# Reviewing an antibody Fv against a Halomonas DUF4376 protein

## The starting design

The starting antibody sits mainly on a helical face of its target, a DUF4376 domain-containing protein from Halomonas. All structures and binding effects here are computational predictions, with no experimental measurements behind them.

Target sequence: MSWLNDAEVKTADDLSREDKDKLISRIESQRKEQEAFGVVINGIRYSGDPCNRAALLEVVQFAREAQQTTFAAWKDSDGQFHANHPLSEVEQALHAIAQRRGALIALEGEYQAQVVRGEIGDINSLN

Starting Fv: VH: QVQLLQSGAELVRPGSSVKISCKASGYAFALYPIHWVKQRPGQGLEWIGQINLVEDTIHYNGNFRDKATLTADKSSSTAYMHLSSLTSEDSAVYFCARPLGPFAILKYWGQGTLVTVSA VL: DIQMTQSPASLSVSVGETVTITCRASENIKKRLIWYQQKQGKSPQLLVYAASKLADGVPSRFSGSGSGTQYSLKINSLQSEDFGSYYCQHYGEYSATFGAGTKLEIK

A model of the two together, with the target as the first chain:
Amino acid sequence: MSWLNDAEVKTADDLSREDKDKLISRIESQRKEQEAFGVVINGIRYSGDPCNRAALLEVVQFAREAQQTTFAAWKDSDGQFHANHPLSEVEQALHAIAQRRGALIALEGEYQAQVVRGEIGDINSLN
Amino acid sequence: QVQLLQSGAELVRPGSSVKISCKASGYAFALYPIHWVKQRPGQGLEWIGQINLVEDTIHYNGNFRDKATLTADKSSSTAYMHLSSLTSEDSAVYFCARPLGPFAILKYWGQGTLVTVSA
Amino acid sequence: DIQMTQSPASLSVSVGETVTITCRASENIKKRLIWYQQKQGKSPQLLVYAASKLADGVPSRFSGSGSGTQYSLKINSLQSEDFGSYYCQHYGEYSATFGAGTKLEIK
């Protein structure tokens, strides 16, 4: 049996590579989804998406420079307002968000390495 | 499709133990916690605990701390619950469930595993 | 520990009726409340989370409401497939607390 010419035939490695890229993209998307949920401190949610992380960094830096220990009004990630909100809790949340993101990225890297090596089974059924 | 496939029904004697498996597919297993829930026949739902591989933590309902042991194997994408010193009070359907995120908003459920403890 | 008090324990109603099920928390749970539906012999299915957000694929005849300690699930124009058991749940950081359930039966 003759094969098609090389220009038209996708090899088994090419199809496998497309499936691997798809899985890698889905793993990253799931990591970002889990990152965005963020953390809860004393019943108040701080989302972990890039925009909120940047906003938290900015307000913490400014408050420290101004020697401010509270925020007159704080809108949490569930849309509720808190008066005289402590800077220390926002600092705690920022730290927890960073730790969570680091742990999530490490797991993403482990999964992606396994995908590249062809070692992952059940995750390759992601759609 | 996210799927949680649990091990089959168990008929066991009092004083023995059982280990229930929950095989996950369709998502990156270690990025999401797994929760376990008990339901006695004709009764409501009772939270047993959760295992979180992101944080490397396990949390138990106090009623189950001496009854249930939660483990997980990332390489096989499988969570396990071991129930020890079984009595008739442990006869129930046991569910594993995966939340939407880190909080217990349980979107995806296994089919349940019936455990019957009979003399 | 948070206690969830769900009422009524059972209801016998007809297709087309409007049903309200209530859940009371022992303290302010800040809308961290979920509703599940469970049909006989099946796994629970997520209906509502964050007190009022419908899960994907849930018909618009279902609605959740409430704040503080008082929460409700409303089912407008009940359909034959809506019969079964309903559970509220509070969620903490890692934990879950379920209400005792409401059995919704056809009259």

Numbering is sequential along each chain rather than following an antibody scheme.

In heavy-chain CDR-H1, the backbones of Ala28, Phe29 and Ala30 hydrogen-bond to target Gln30 or Tyr111. Heavy-chain Leu31 lies against target Gln30, Arg31 and Leu107, and heavy-chain Tyr32 hydrogen-bonds to target Glu33. CDR-H2 rests on target Leu104 and Leu107, while CDR-H3 reaches target Phe37, Val40, Arg45 and Arg100. Salt bridges join heavy-chain Lys23 to target Asp122, heavy-chain Lys74 to target Glu110, and light-chain Arg32 to target Asp78.

Each trial is compared with the reference, the best design up to that point.

## Trial 1: heavy-chain A30V

A30V in CDR-H1 is predicted to diminish binding sharply. Valine touches target Leu107 and Tyr111 as alanine does, but the backbone hydrogen bond to Tyr111 disappears, as does the heavy-chain Lys23 salt bridge. The branched side chain probably holds the loop too far from the helix.

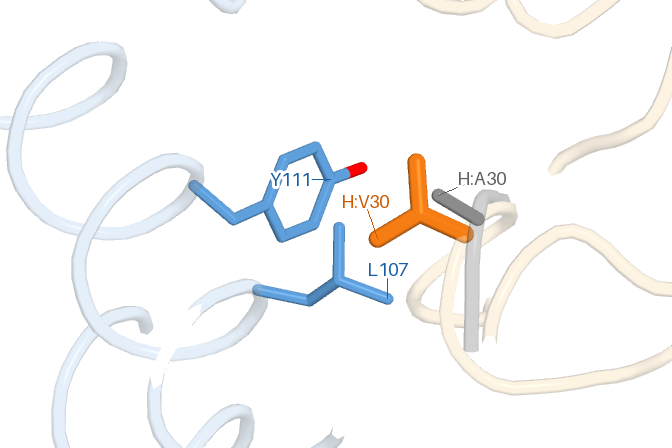
Heavy-chain A30V is shown with the old side chain in gray, the new one in orange, and target Leu107 and Tyr111 in blue. In every panel, a dashed line is a polar contact in that particular model; only those that persist from model to model count as bonds in the text.

## Trial 2: heavy-chain A28N + L31W

Together, A28N + L31W are predicted to diminish binding greatly. Tryptophan extends leucine's contacts to target Gln34, Leu104 and Tyr111 and hydrogen-bonds to target Gln30. However, position 28 loses its backbone bond to Gln30, heavy-chain Tyr32 switches from target Glu33 to Gln34, and the heavy-chain Lys23 salt bridge breaks. Added bulk may displace CDR-H1, though neither mutation is tested alone.

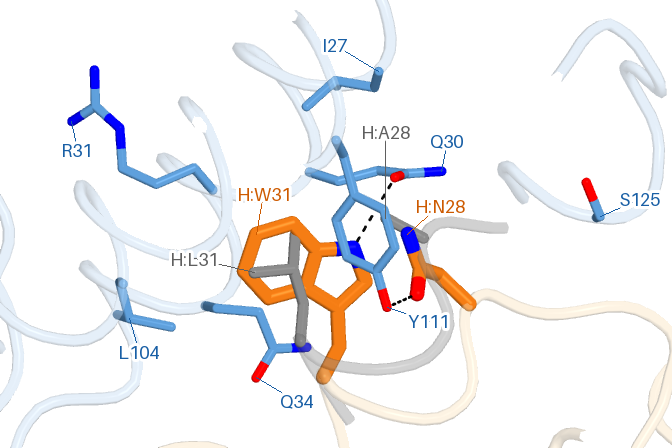
Heavy-chain A28N + L31W appear with target residues including Gln30, Arg31, Gln34 and Tyr111.

## Trial 3: heavy-chain G101D + F103M

The CDR-H3 pair G101D + F103M is predicted to boost binding and becomes the reference. Aspartate rests against target Phe37, which glycine only grazes. Methionine keeps phenylalanine's contact with target Val40 and trades target Arg45 for Phe37, while heavy-chain Pro102 loses touch with target Arg100. Fuller coverage of the Phe37 ring may explain the gain, which belongs to the pair jointly.

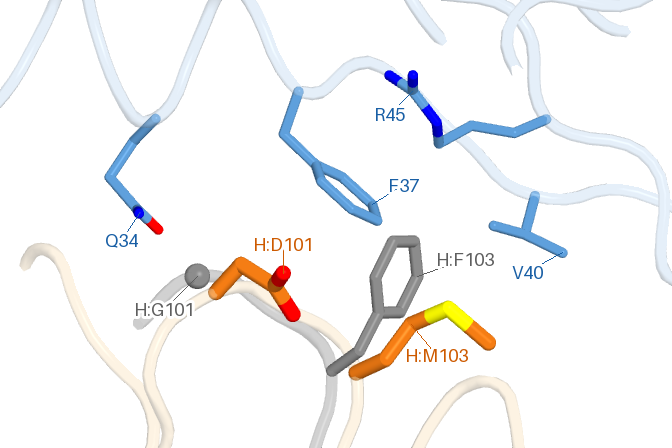
Heavy-chain G101D + F103M are shown with target Gln34, Phe37, Val40 and Arg45.

## Trial 4: heavy-chain F29L

F29L in CDR-H1 leaves predicted binding essentially unchanged and is not kept. Both residues hydrogen-bond to target Tyr111 through the backbone, so another hydrophobic side chain can apparently serve. A new contact between heavy-chain Lys74 and target Leu107 brings no evident benefit.

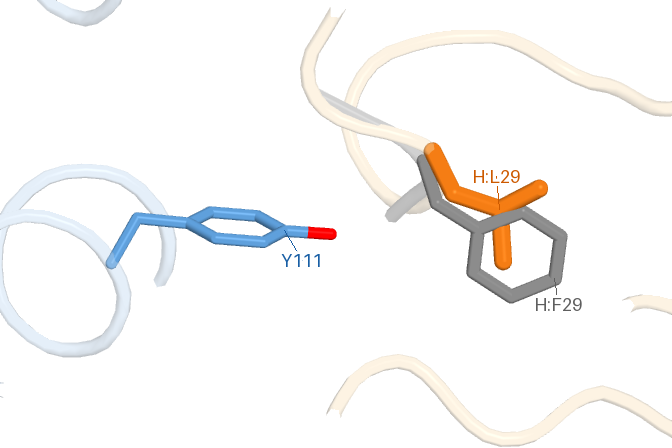
Heavy-chain F29L appears beside target Tyr111.

## Trial 5: heavy-chain G26T

G26T is predicted to diminish binding. Glycine brushes target Gln30 and the target's C-terminal tail, whereas threonine makes no lasting contact. Heavy-chain Leu100 gains a backbone bond to target Gln34, but heavy-chain Ala28 and Phe29 lose theirs, and heavy-chain Ala30 leaves target Leu107. CDR-H1 may need a backbone shape that glycine adopts more easily.

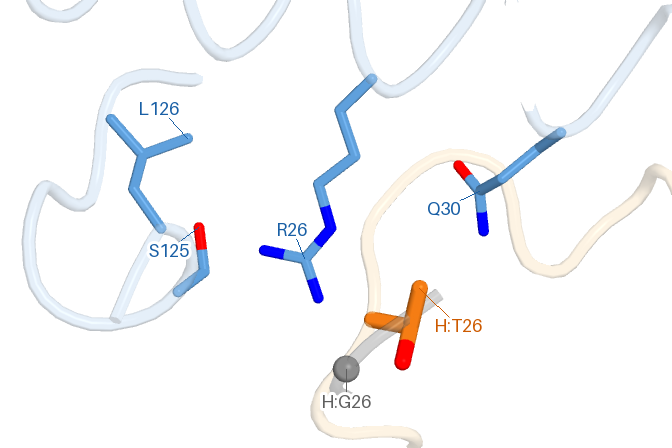
Heavy-chain G26T is shown with target Arg26, Gln30, Ser125 and Leu126.

## Trial 6: heavy-chain P102N

A boost in binding is predicted for P102N, which joins G101D + F103M in the reference. Asparagine retains proline's contact with target Phe37 and also reaches target Arg100, which now forms a salt bridge with heavy-chain Glu55. Removing proline's constraint may let CDR-H3 settle, with a polar amide that suits the neighboring arginine.

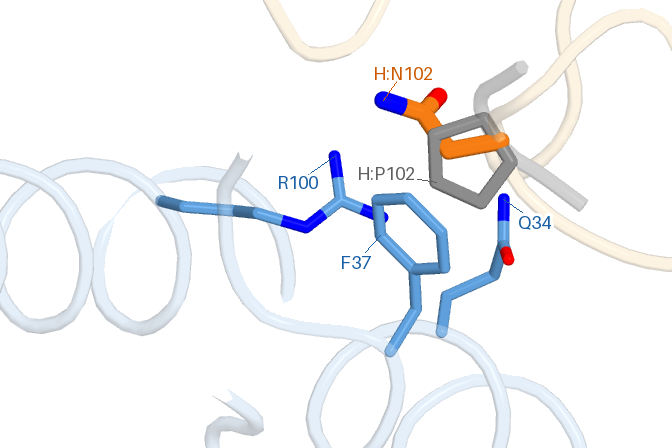
Heavy-chain P102N appears with target Gln34, Phe37 and Arg100.

## Trial 7: light-chain Y94N

With Y94N in CDR-L3, predicted binding stays about level, and the reference stands. Neither tyrosine nor asparagine holds a contact with the target, which probably explains the indifference.

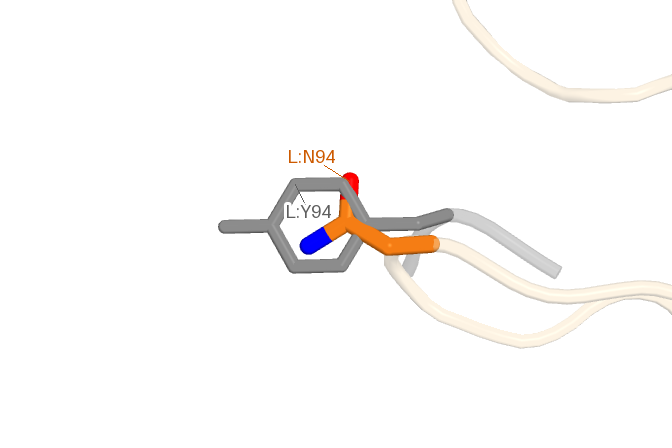
Light-chain Y94N is shown with no target residue near enough to draw.

## Trial 8: heavy-chain Y27T

Y27T is predicted to diminish binding severely. Tyrosine only skims target Gln30, Ile123 and Leu126, and threonine skims just Gln30. Farther away, heavy-chain Met103 leaves target Val40. These modest changes hardly explain the loss, so the ring may instead support the shape of CDR-H1.

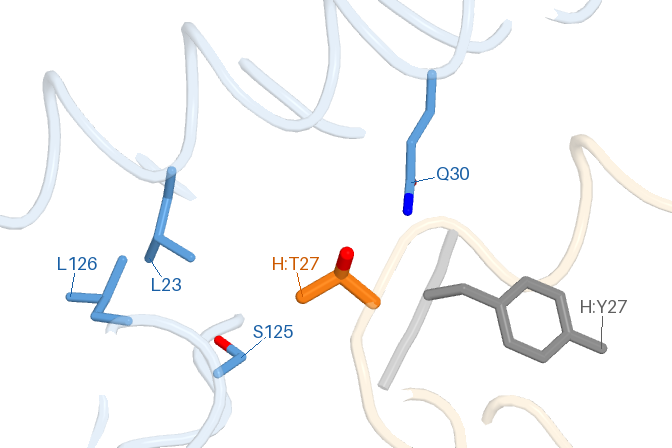
Heavy-chain Y27T appears with target Leu23, Gln30, Ser125 and Leu126.

## Trial 9: light-chain G92S

G92S has little predicted effect on binding and is set aside. Neither glycine nor serine engages the target steadily from this CDR-L3 position, so the added hydroxyl seems to offer the interface nothing.

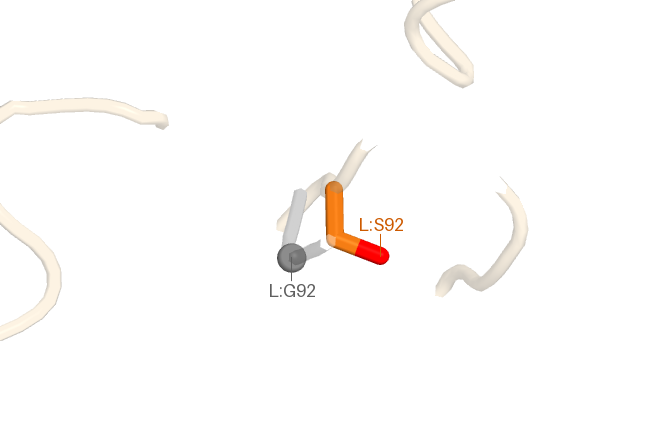
Light-chain G92S is shown without target residues, as none is close enough.

## Trial 10: heavy-chain F29Y + D101G

Combining F29Y + D101G is predicted to diminish binding. Tyrosine preserves the backbone bond to target Tyr111. Restoring glycine exchanges aspartate's contact with target Phe37 for a backbone bond to target Gln34, and the heavy-chain Glu55 salt bridge is lost. Uncovering Phe37 is a plausible cause, but the new hydroxyl at position 29 could contribute.

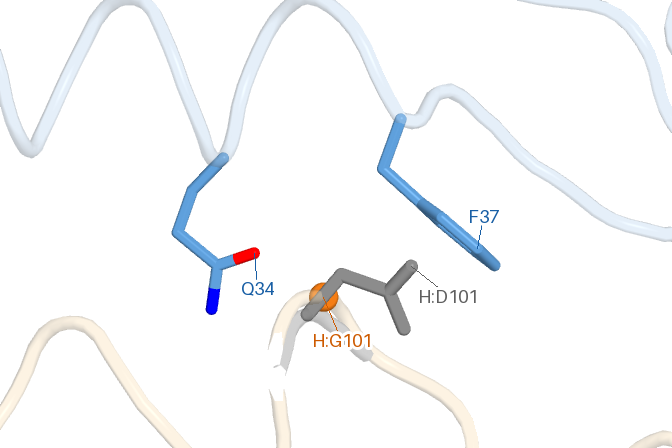
Heavy-chain D101G appears with target Gln34 and Phe37.

## Trial 11: heavy-chain Y27I + M103I

Y27I + M103I is predicted to diminish binding substantially. Heavy-chain Ile27 makes firmer contacts than tyrosine, meeting target Arg26, Ile27 and Ile120 and bonding through its backbone to target Gln30. Heavy-chain Tyr32 also bonds to Gln30, but gives up target Glu33, while heavy-chain Ala28 loses its backbone bond and heavy-chain Glu55 its salt bridge. At position 103, isoleucine keeps target Phe37 but misses Val40. Either mutation could be responsible, though the rearrangement fits a supporting role for heavy-chain Tyr27.

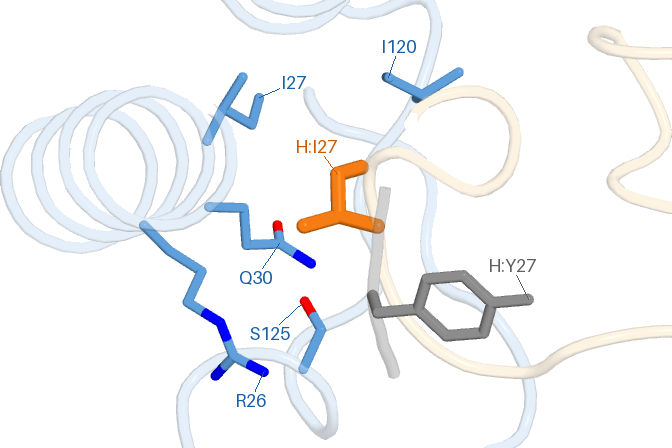
Heavy-chain Y27I is shown, with the old binder laid onto the new pose, near target Arg26, Ile27, Gln30 and Ile120.

## Trial 12: heavy-chain A30F + Y32R

For A30F + Y32R, binding is predicted to diminish steeply. The mutant cannot be placed reliably on the target, so its contacts are unknown. Phenylalanine may overcrowd alanine's spot against target Leu107 and Tyr111, and arginine may not replace tyrosine's fit against target Gln30, Glu33 and Gln34. Their effects cannot be separated.

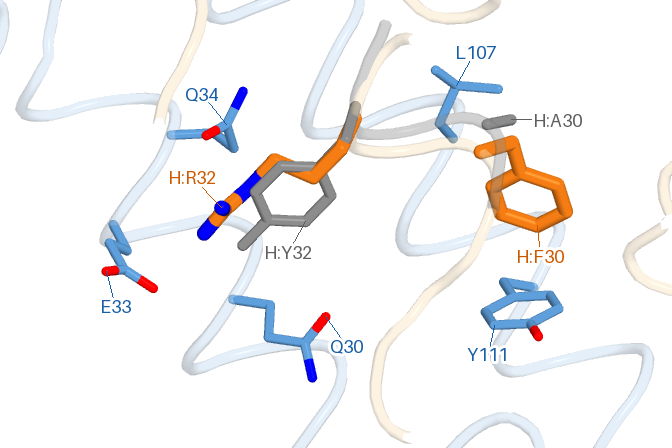
Heavy-chain A30F + Y32R appear with target Gln30, Glu33, Gln34, Leu107 and Tyr111.

## Trial 13: heavy-chain D101N + light-chain K31H

Predicted binding barely moves with heavy-chain D101N + light-chain K31H, and neither is adopted. Asparagine lies against target Phe37 as aspartate does, suggesting that the charge is dispensable. In CDR-L1, histidine grazes target Gln80, where lysine has no stable contact. The heavy-chain Glu55 salt bridge disappears without an evident net cost.

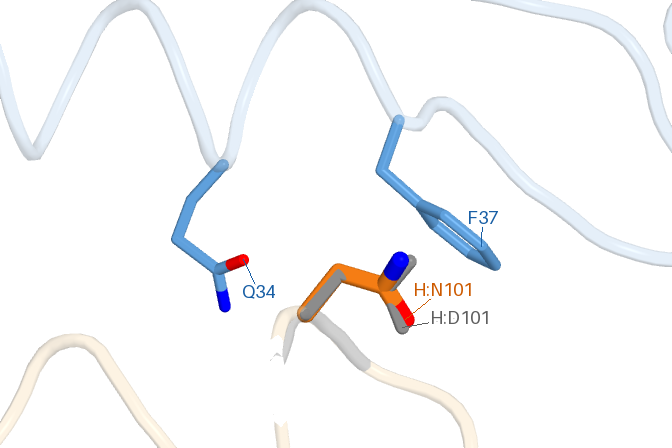
Heavy-chain D101N is shown with target Gln34 and Phe37.

## Trial 14: heavy-chain Y27N + A28L

Y27N + A28L is predicted to diminish binding by a wide margin. Of tyrosine's light contacts, asparagine retains only target Leu126. Leucine spreads across target Ile27, Gln30, Tyr111 and Leu126 but lacks alanine's backbone bond to Gln30. Heavy-chain Leu31, Tyr32 and Glu55 lose target Arg31, Glu33 and Arg100, respectively. The missing ring, the added bulk or both may unseat CDR-H1.

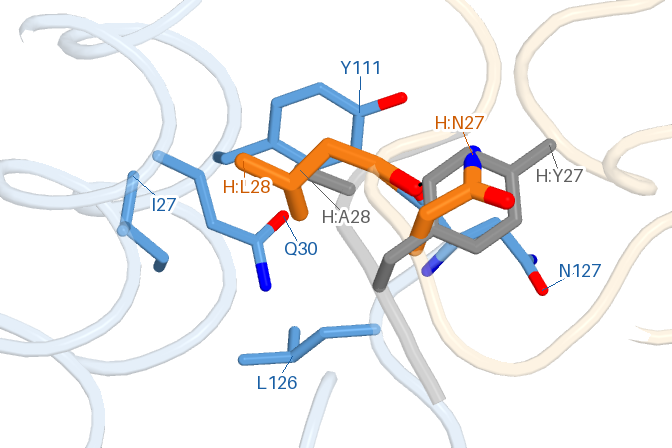
Heavy-chain Y27N + A28L appear with target Ile27, Gln30, Tyr111 and Leu126.

## Trial 15: heavy-chain E55W

E55W in CDR-H2 is predicted to diminish binding markedly. Tryptophan replaces the salt bridge to target Arg100 with packing against target Gln99, Arg100 and Ala103. Heavy-chain Asp101 gains a backbone bond to target Gln34, but heavy-chain Leu31 loses one there, heavy-chain Asn102 leaves Arg100, and heavy-chain Lys74 parts from target Glu110. Since trial 13 tolerates losing the Glu55 bridge, disruption by the bulky ring likely matters beyond the lost charge.

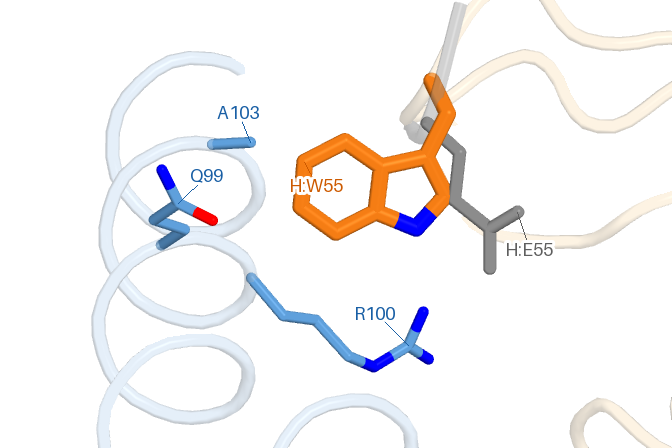
Heavy-chain E55W is shown with target Gln99, Arg100 and Ala103.

## Trial 16: heavy-chain D101Y

D101Y is predicted to leave binding much the same, so aspartate stays. Tyrosine keeps the contact with target Phe37, adds one with target Glu33 and makes a backbone bond to target Gln34. Covering Phe37 may be enough at this position.

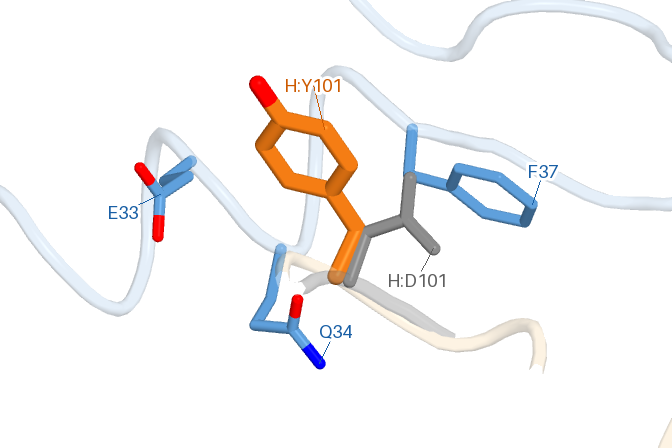
Heavy-chain D101Y appears with target Glu33, Gln34 and Phe37.

## The best design

The best design carries heavy-chain G101D + P102N + F103M, from trials 3 and 6. These CDR-H3 mutations are predicted to boost binding greatly over the start, and the modelled interface is confident.

Final Fv: VH: QVQLLQSGAELVRPGSSVKISCKASGYAFALYPIHWVKQRPGQGLEWIGQINLVEDTIHYNGNFRDKATLTADKSSSTAYMHLSSLTSEDSAVYFCARPLDNMAILKYWGQGTLVTVSA VL: DIQMTQSPASLSVSVGETVTITCRASENIKKRLIWYQQKQGKSPQLLVYAASKLADGVPSRFSGSGSGTQYSLKINSLQSEDFGSYYCQHYGEYSATFGAGTKLEIK

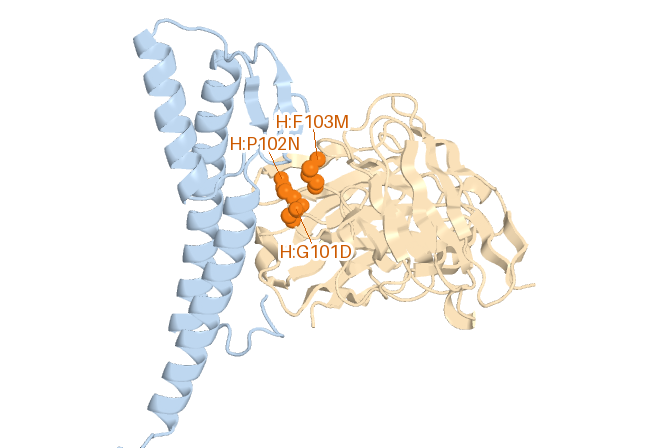
The whole final complex shows the target in pale blue, the binder in pale orange and the side chains that differ from the start as orange spheres.

## What this target wants

The predictions favor a close-fitting CDR-H1 whose backbone bonds to target Gln30 and Tyr111. On the heavy chain, that means glycine at 26, tyrosine at 27, alanine at 28 and 30, and phenylalanine or leucine at 29, followed by Leu31 and Tyr32. The evidence for positions 28, 31 and 32 comes only from paired mutations.

They also favor covering target Phe37 with heavy-chain positions 101 to 103. Aspartate, asparagine and tyrosine all serve at 101. Asparagine at 102 reaches target Arg100, and flexible methionine at 103 spans target Phe37 and Val40, though its benefit is never isolated.

Around this core, heavy-chain Glu55 complements target Arg100. Heavy-chain Val54 on target Leu104 and Leu107, and the salt bridges from heavy-chain Lys74 and light-chain Arg32, are present in both the starting and final designs but untested by mutation. The light-chain mutations tried make little predicted difference.

The predictions argue against enlarging the small CDR-H1 residues, removing the ring of heavy-chain Tyr27, or placing tryptophan at heavy-chain 55. Extra contacts are a poor trade when they disturb how the loops sit on the target.